User: The target is a bacterial nucleotidyltransferase domain-containing protein, possibly a single domain of it: MDIESIKNIVAQWADSEPLVTKAYIFGSRARGDYRKDSDLDVAIEIEMEPGDESKLATWLCEKQGLEESLSRLIPYDLQLEYLNGDETPNVLSGVERESRPGKTGQWHK

The starting minibinder is: SDDDDEKFEKAIKVLVEVAKEYPNVSEEMLQRLFNLIQKYGPEEARKIFEQEIKNDPELLNAEQPGKAPKIANQVKERFLEKKRRRQ

Predicted starting complex, target first:
């Protein structure tokens, strides 16, 4: 499956998920140096569920369902990451380096 | 599934316990602990987590001290609410 097909699948998935506000493809598949068996690395920004006081709490409770729904659409092992600006510095660094506009899979709601 | 609920509940229990012991860890470390518990089980996850803190004590000095127990308890409360709705 080529990167453009993966980008379209992730974009459609993100649009179908009310919690997801942004999605980014990063890692080896975004860089183009992947192997056939490489994971697909996706980072998402989410909305906080009403009644939650932290996006991390929303994420930990909803992560499994989000992973399952996206994993069914792709032929790779999924690494789904939570991105919350400076609260997630390692994920932020990877997305900023490897998911730049014009060359990488980004989706904004 | 019942198996998925059991794994999640076990992970939540350990998350709450560890967050009480390390109330100043970052969100990123708290998420890492949760993922480690689900992947390796509670005993091995705790060993890995504590070794990482031992190797880098600055992980105990999150910008927002005391946040970890609040997040862990909120995850627990949400899981219990979802479970109650299904019964």
């Amino acid at each position: 499956m080529d990167i453009e097909s993966i980008k379209n699948i992730v974009a459609q998935w993100a649009d179908s998920e009310p919690l997801v506000t942004k999605a980014y493809i990063f890692g080896s598949r975004a860089r183009g140096d992947y192997r056939k068996d490489s994971d697909l690395d996706v980072a998402i920004e989410i909305e906080m569920e009403p009644g939650d006081e932290s996006k991390l709490a929303t994420w930990l409770c909803e992560k499994q369902g989000l992973e399952e729904s996206l994993s069914r659409l792709i032929p790779y092992d999924l690494q789904l990451e939570y991105l919350n600006g400076d609260e997630t510095p390692n994920v932020l660094s990877g997305v900023e380096r490897e998911s730049r506009p014009g060359k990488t899979g980004q989706w904004h709601k | 599934s019942d198996d998925d609920d059991e794994k999640f509940e076990k992970a939540i229990k350990v998350l709450v316990e560890v967050a009480k012991e390390y109330p100043n860890v970052s969100e990123e470390m708290l998420q890492r602990l949760f993922n480690l518990i689900q992947k390796y089980g509670p005993e091995e996850a705790r060993k890995i987590f504590e070794q990482e803190i031992k190797n880098d004590p600055e992980l105990l000095n999150a910008e927002q001290p005391g946040k970890a127990p609040k997040i862990a308890n909120q995850v627990k409360e949400r899981f219990l609410e979802k479970k109650r709705r299904r019964q």

Where do they meet?

Reply: The site centres on a target helix bearing L56, A57, W59, L60, C61, E62 and K63, flanked by acidic loops around D52, E53 and E87, with Y82 on a strand. Binder helices 2 and 4 supply most contacts, and helix 1 adds a few. All structures here, and all increases, decreases and neutral effects, are computational estimates rather than measurements. Each round edits the template, meaning the best binder so far.

User: Is D4F+F8L+E28R+Q74L a gain-of-affinity combination?

Reply: No, predicted affinity falls, and the variant cannot be placed reliably on the target. Binder D4, E28 and Q74 originally hydrogen-bond to target Q64, N90 and the E53 backbone, while F8 leans on target L60. Replacing polar partners may hurt, but no single edit can be blamed.

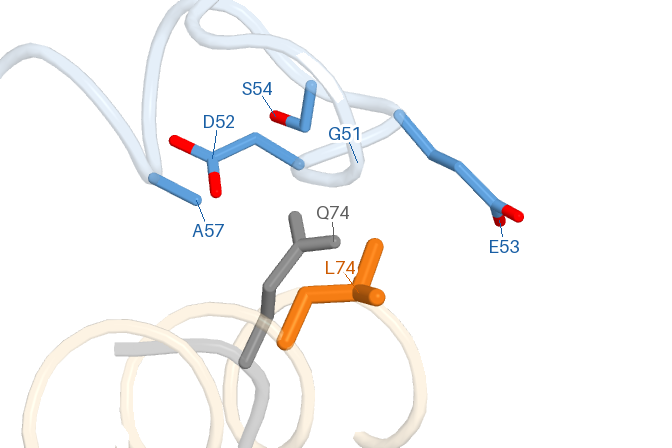
Q74L near target D52, E53 and A57, with the old side chain gray, the new one orange and target residues blue. These views use one predicted model apiece and draw its polar contacts as dashes; the text follows the consensus of the predictions, so the two can differ.

User: I'd welcome your opinion on whether Q31H pushes affinity up or down.

Reply: Up, by a large predicted margin. In helix 2, glutamine hydrogen-bonds to target W59 and rests against W59 and Y82. Histidine gives up that bond but touches both rings and L56 too, so a flat, compact ring probably suits this hydrophobic patch. Elsewhere, binder K67 gains a bond to the target's E53 backbone, while D4 and E28 lose their hydrogen bonds. Q31H enters the template.

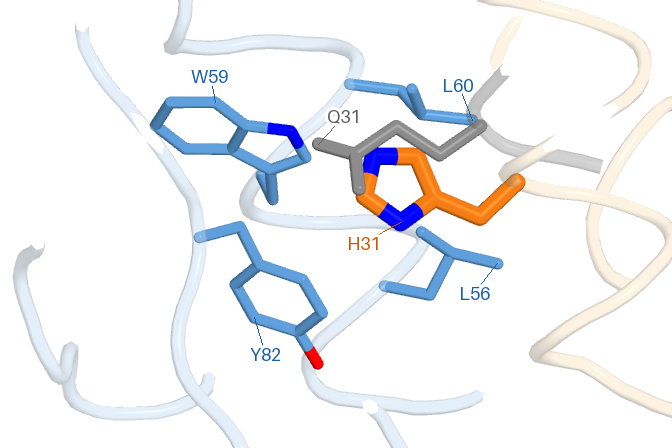
Q31H with target L56, W59, L60 and Y82.

User: Is H31Q+Q51E+I53L+I71L a help, a hindrance, or neither?

Reply: A large hindrance, as modelled. Glutamine 31 regains its bond to target W59 but loses L56. Binder I71 lies against target S54 and A57, whereas leucine only grazes S54 and L56. Binder positions 51 and 53 make no lasting contact either way. Undoing the previous gain is the likeliest cause, though the others may contribute.

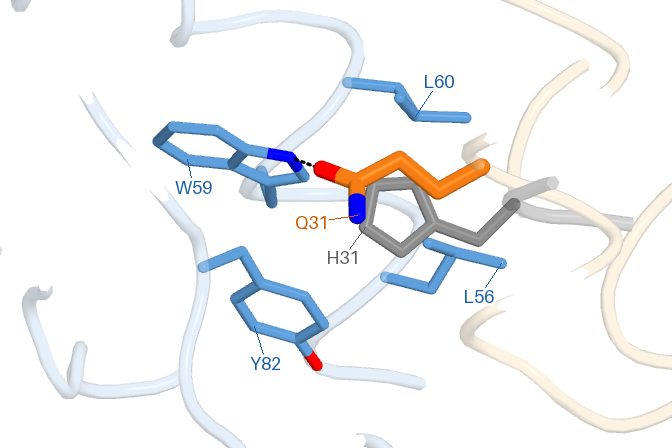
H31Q with target L56, W59, L60 and Y82.

User: Does D4S+E27Q+H31S+K67M reduce affinity?

Reply: Yes, computed affinity drops sharply. Serine 31 merely brushes the patch that histidine covers, methionine 67 loses the bond to the target's E53 backbone, and serine 4 loses a faint touch on target Q64. Glutamine 27 removes a negative charge near target E87 and reaches L56, but any benefit seems outweighed.

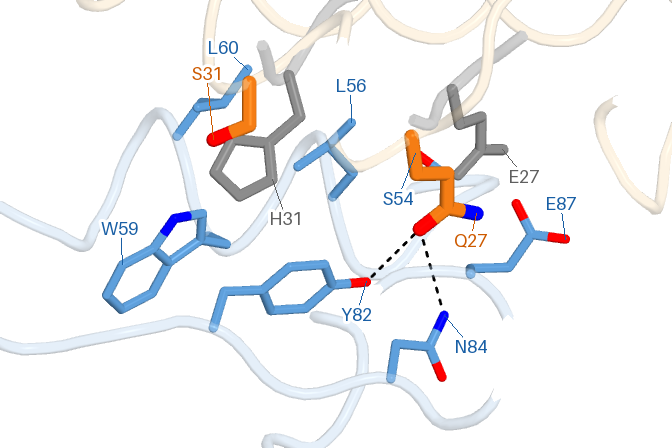
H31S and E27Q near target L56, W59, Y82 and E87.

User: Is I12M+E28Q+Q38E+K82R better, worse, or the same as the template?

Reply: Better, the predictions say. Binder 28 moves from touching target P89 to hydrogen-bonding with the backbone of D86 and E87, an acidic loop that plausibly prefers a neutral amide. Binder E38, at a previously idle position, forms a salt bridge with target K63, despite lying near target E67. Arginine 82 keeps lysine's bond to the target's C61 backbone and adds a bridge to E62. Binder 12 stays out of contact. The credit cannot be divided, and all four edits carry forward.

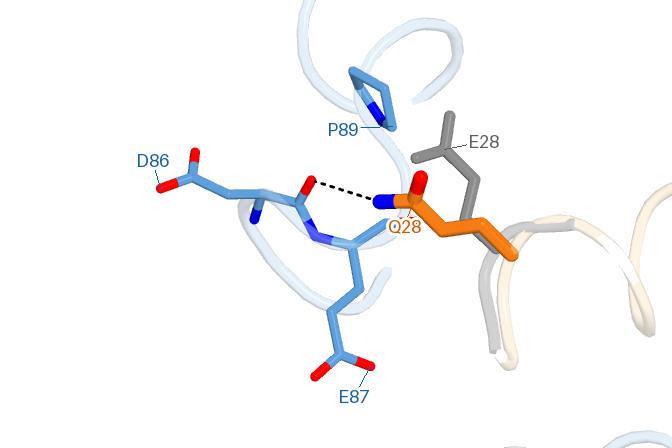
E28Q with target D86, E87 and P89.

User: Does Q28D+F34W+I71A+R78E gain affinity?

Reply: No, the predicted loss is large, and no dependable binding arrangement emerges. Binder R78 bridges target D52 and E62, so glutamate there would face two like charges. Aspartate 28 also brings negative charge to an acidic loop, tryptophan 34 adds bulk at target L60, and alanine 71 shortens a side chain touching target E53 and A57. Any of these could matter.

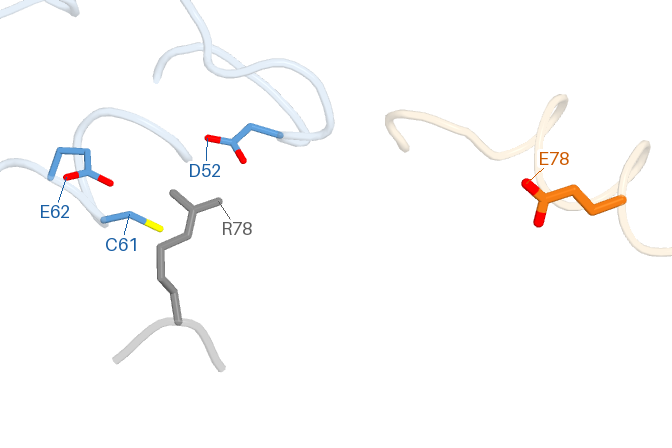
R78E, laid onto the template's pose, with target D52, C61 and E62.

User: Which way does H31T+F34V+K67H+R82F push affinity?

Reply: Far down, by the estimates. Threonine 31 only skims target L56 and Y82, where histidine sits snugly, echoing serine's poor reach. Valine 34 still meets target L60, with a smaller side chain. Histidine 67 and phenylalanine 82 lose the polar links to target E53, C61 and E62. The losses may well add up.

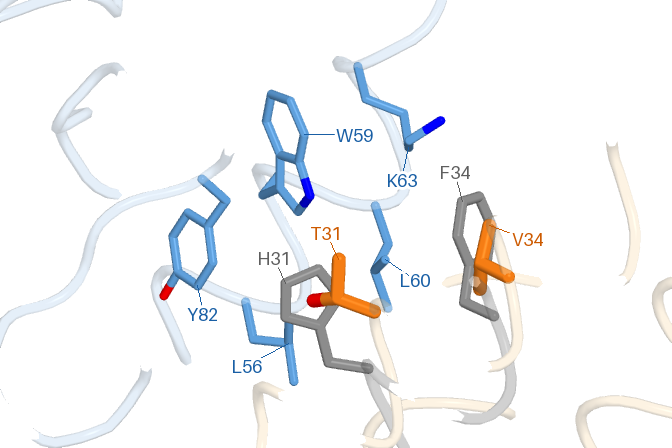
H31T and F34V near target L56, W59, L60 and Y82.

User: What is your verdict on D4K+M29Q+K67R+R78K?

Reply: A predicted help. Binder 4 goes from no stable contact to touching target Q64 and pairing with E68. Arginine 67 keeps the backbone bond to target E53 and adds a salt bridge to it. Lysine 78 retains target D52 and C61 but gives up E62, and binder 29 remains off the interface. Better charge matching is a plausible explanation, though no edit is isolated. All four join the template.

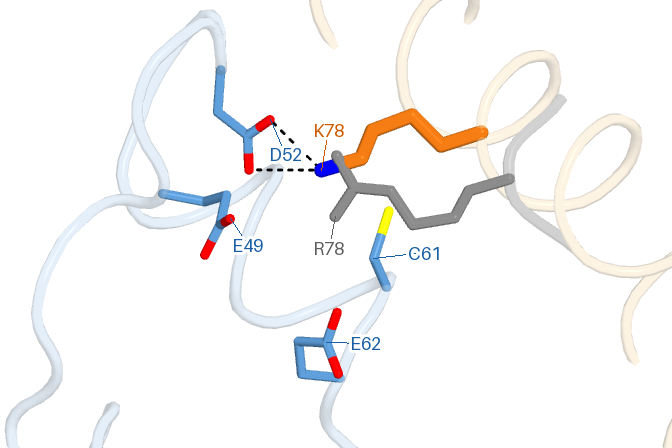
R78K with target E49, D52, C61 and E62.

User: Does F34L lower affinity?

Reply: Yes, steeply in the prediction. Both side chains in helix 2 rest on target L60. Elsewhere, binder I71 loses target A57 and binder R82 gains contact with C61, which hardly explains so large a drop. Perhaps the broad aromatic ring covers L60 more fully or supports the binder's own fold.

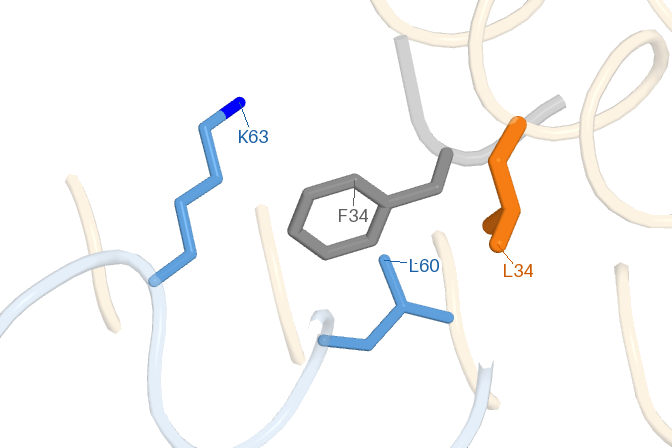
F34L with target L60 and K63.

User: How does E27W compare with the template: better, worse, or the same?

Reply: Much worse, as computed. Tryptophan keeps glutamate's contact with target L56 and removes the like charge near E87. Binder H31 gains target W59, while binder K4 slips off Q64. These contacts leave the result unexplained, though the bulky ring may fit this spot poorly.

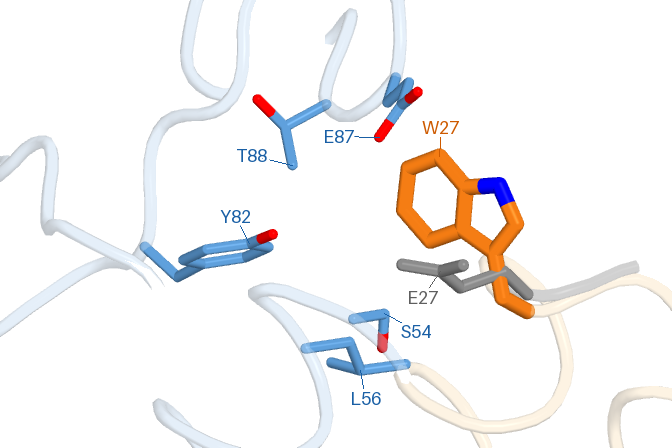
E27W near target L56, Y82 and E87.

User: Is E27R+E38R+Q74H+V75M a gain in affinity?

Reply: No, modelled affinity falls a long way, and the binder's placement becomes uncertain. Arginine 27 might suit target E87, but arginine 38 would face K63 with a like charge. In helix 4, Q74 bonds to the target's G51 and E53 backbone, and V75 nestles among A57, L60 and C61. Larger replacements could disturb both.

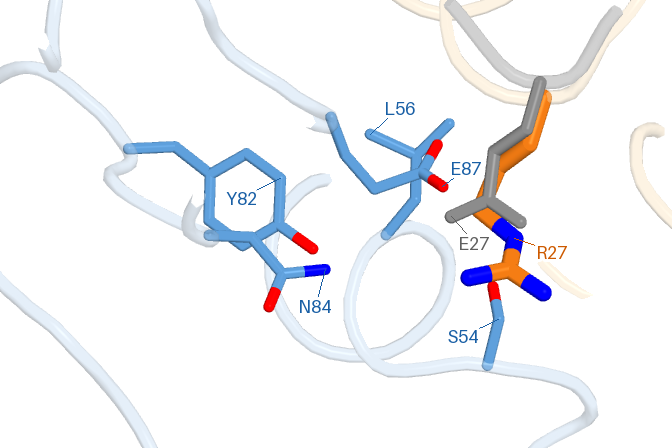
E27R, laid onto the template's pose, near target L56, Y82 and E87.

User: Does F8R+Q28E+R67K+K70R send affinity up or down?

Reply: Neither direction, the predictions suggest. Glutamate 28 loses the bond to the target's E87 backbone, and lysine 67 loses both polar links to target E53. However, arginine 70 adds a bridge to E53, and arginine 8 trades a slight touch on target L60 for a hydrogen bond to Q64. Gains and losses may cancel, and the template stays.

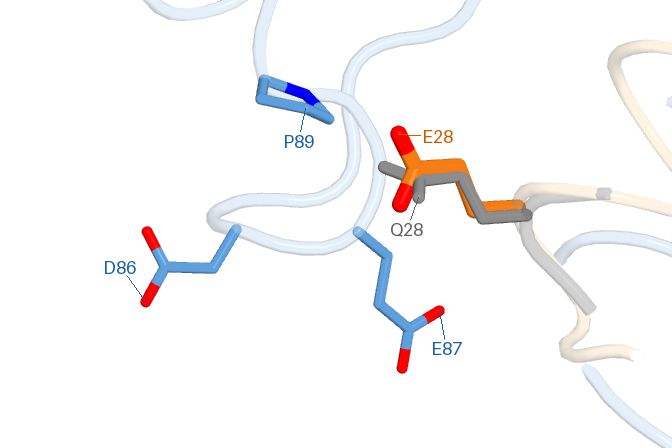
Q28E with target D86, E87 and P89.

User: Is R82D a help, a hindrance, or neither?

Reply: Neither, really, in the calculation. Aspartate loses arginine's bond to the target's C61 backbone and its bridge to E62, and binder K78 sits less closely against target D52. Since even a charge reversal is tolerated, arginine's contacts appear dispensable. The edit is not kept.

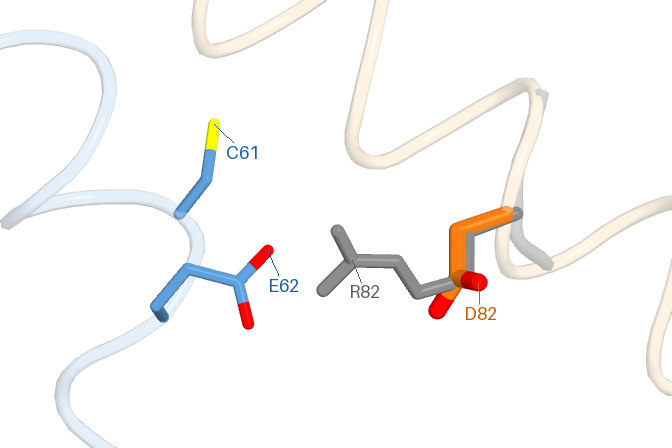
R82D with target C61 and E62.

User: Does R82V reduce affinity?

Reply: Yes, predicted affinity decreases. Valine loses the same links to target C61 and E62 as aspartate, so that loss alone cannot explain it. Binder F8 even gains contact with target L60. Possibly a hydrophobic, beta-branched residue suits this part of helix 4 less well than a polar one.

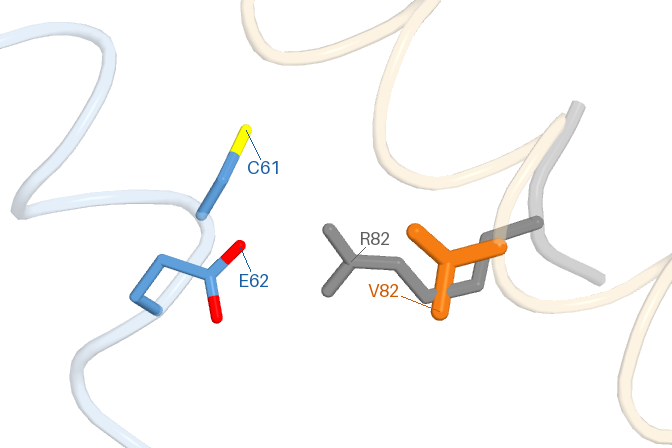
R82V with target C61 and E62.

User: Is Q28E+Q29M+E38Q+R67K better, worse, or the same?

Reply: Worse, as modelled. Glutamate 28 loses the bond to the target's E87 backbone, glutamine 38 loses the bridge to K63, and lysine 67 keeps only the backbone bond to E53. Binder 29 touches nothing either way. Q28E and R67K were tolerated earlier alongside F8R and K70R, so missing compensation or the lost K63 bridge may make the difference.

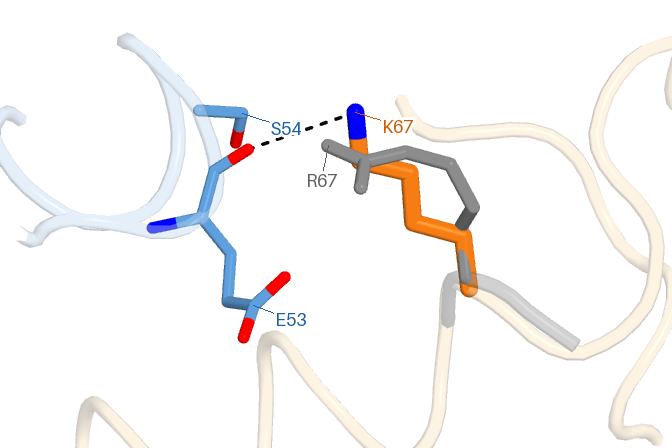
R67K with target E53 and S54.

User: Does K4L+L15I+H31Y+Q74I improve affinity?

Reply: No, the computed loss is large. Tyrosine 31 actually reaches further than histidine, adding target W59 and T88 and hydrogen bonds to E81 and the Y82 backbone. But isoleucine 74 loses the bonds to the target's G51 and E53 backbone, leucine 4 loses the E68 bridge, and isoleucine 15 loses a marginal touch on L60. Tyrosine's own effect is unresolved, and its extra contacts do not rescue the combination.

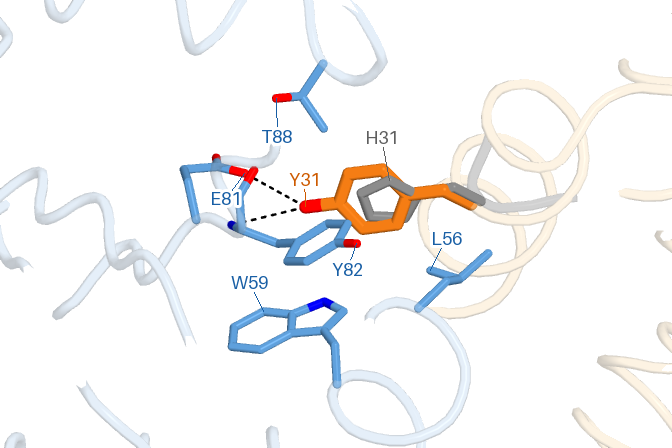
H31Y with target L56, W59, E81, Y82 and T88.

User: Up or down for E38Q+R67K+K78R+R82K?

Reply: Down, in the estimates. Glutamine 38 and lysine 67 again lose the bridges to target K63 and E53. Arginine 78 adds one to target E62 while holding D52, and lysine 82 keeps arginine's links to C61 and E62. E38Q and R67K have now appeared together in two setbacks, making that pair the likelier cause.

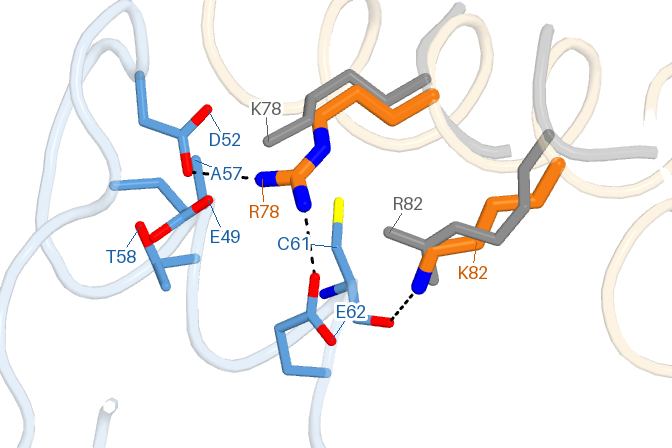
K78R and R82K near target D52, C61 and E62.

User: And your verdict on F8A: help, hindrance, or neither?

Reply: Neither, as predicted. In helix 1, phenylalanine only grazes target L60, and alanine makes no lasting contact. Binder K4 also lets go of target Q64 and E68, and binder K70 of E53, with little apparent cost. Helix 1 therefore seems peripheral to the interface, and the template is unchanged.

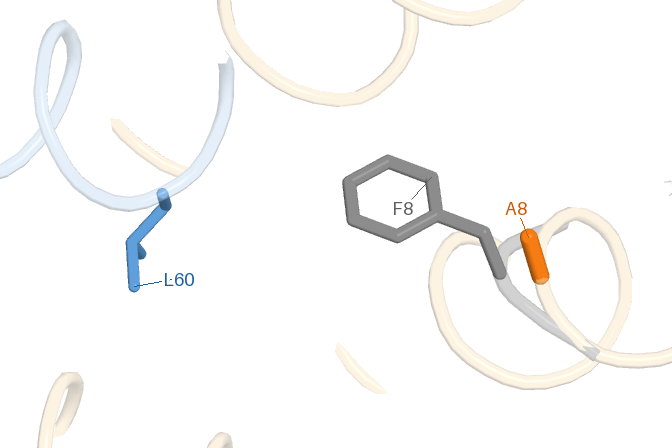
F8A with target L60.

User: Which design comes out best overall?

Reply: The template from round 8, carrying D4K+I12M+E28Q+M29Q+Q31H+Q38E+K67R+R78K+K82R. It is predicted to bind far better than the start, with a confidently modelled interface.

Its sequence is: SDDKDEKFEKAMKVLVEVAKEYPNVSEQQLHRLFNLIEKYGPEEARKIFEQEIKNDPELLNAEQPGRAPKIANQVKEKFLERKRRRQ

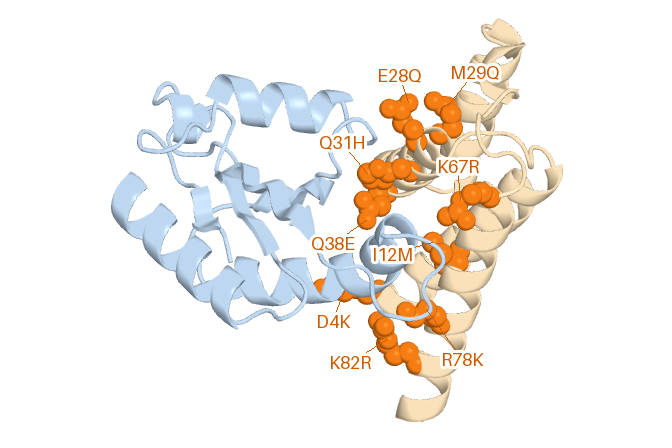
The whole final complex, with the target pale blue, the binder pale orange and side chains that differ from the start as orange spheres.

User: What does this target want from a binder?

Reply: The predictions favor a closely fitted core with matching charges around it. Single edits give the firmest evidence: histidine at binder 31, against target L56 and Y82, and phenylalanine at binder 34, against L60. Binder L30, I71 and V75 complete the hydrophobic contact, though none is tested alone.

Combined edits suggest glutamine at binder 28 and 74 for bonding to the target's loop backbones, glutamate at 38 for target K63, and positive side chains at 67 or 70 for target E53 and at 78 for D52. Binder 8 is permissive, the bridge from binder 4 looks optional, and binder 82 tolerates aspartate but fares worse with valine.

The predictions argue against leucine at binder 34 and tryptophan at 27. Less certainly, they disfavor small side chains at 31, hydrophobic ones at 74, and like charges from binder 38 or 78 facing target K63 or D52.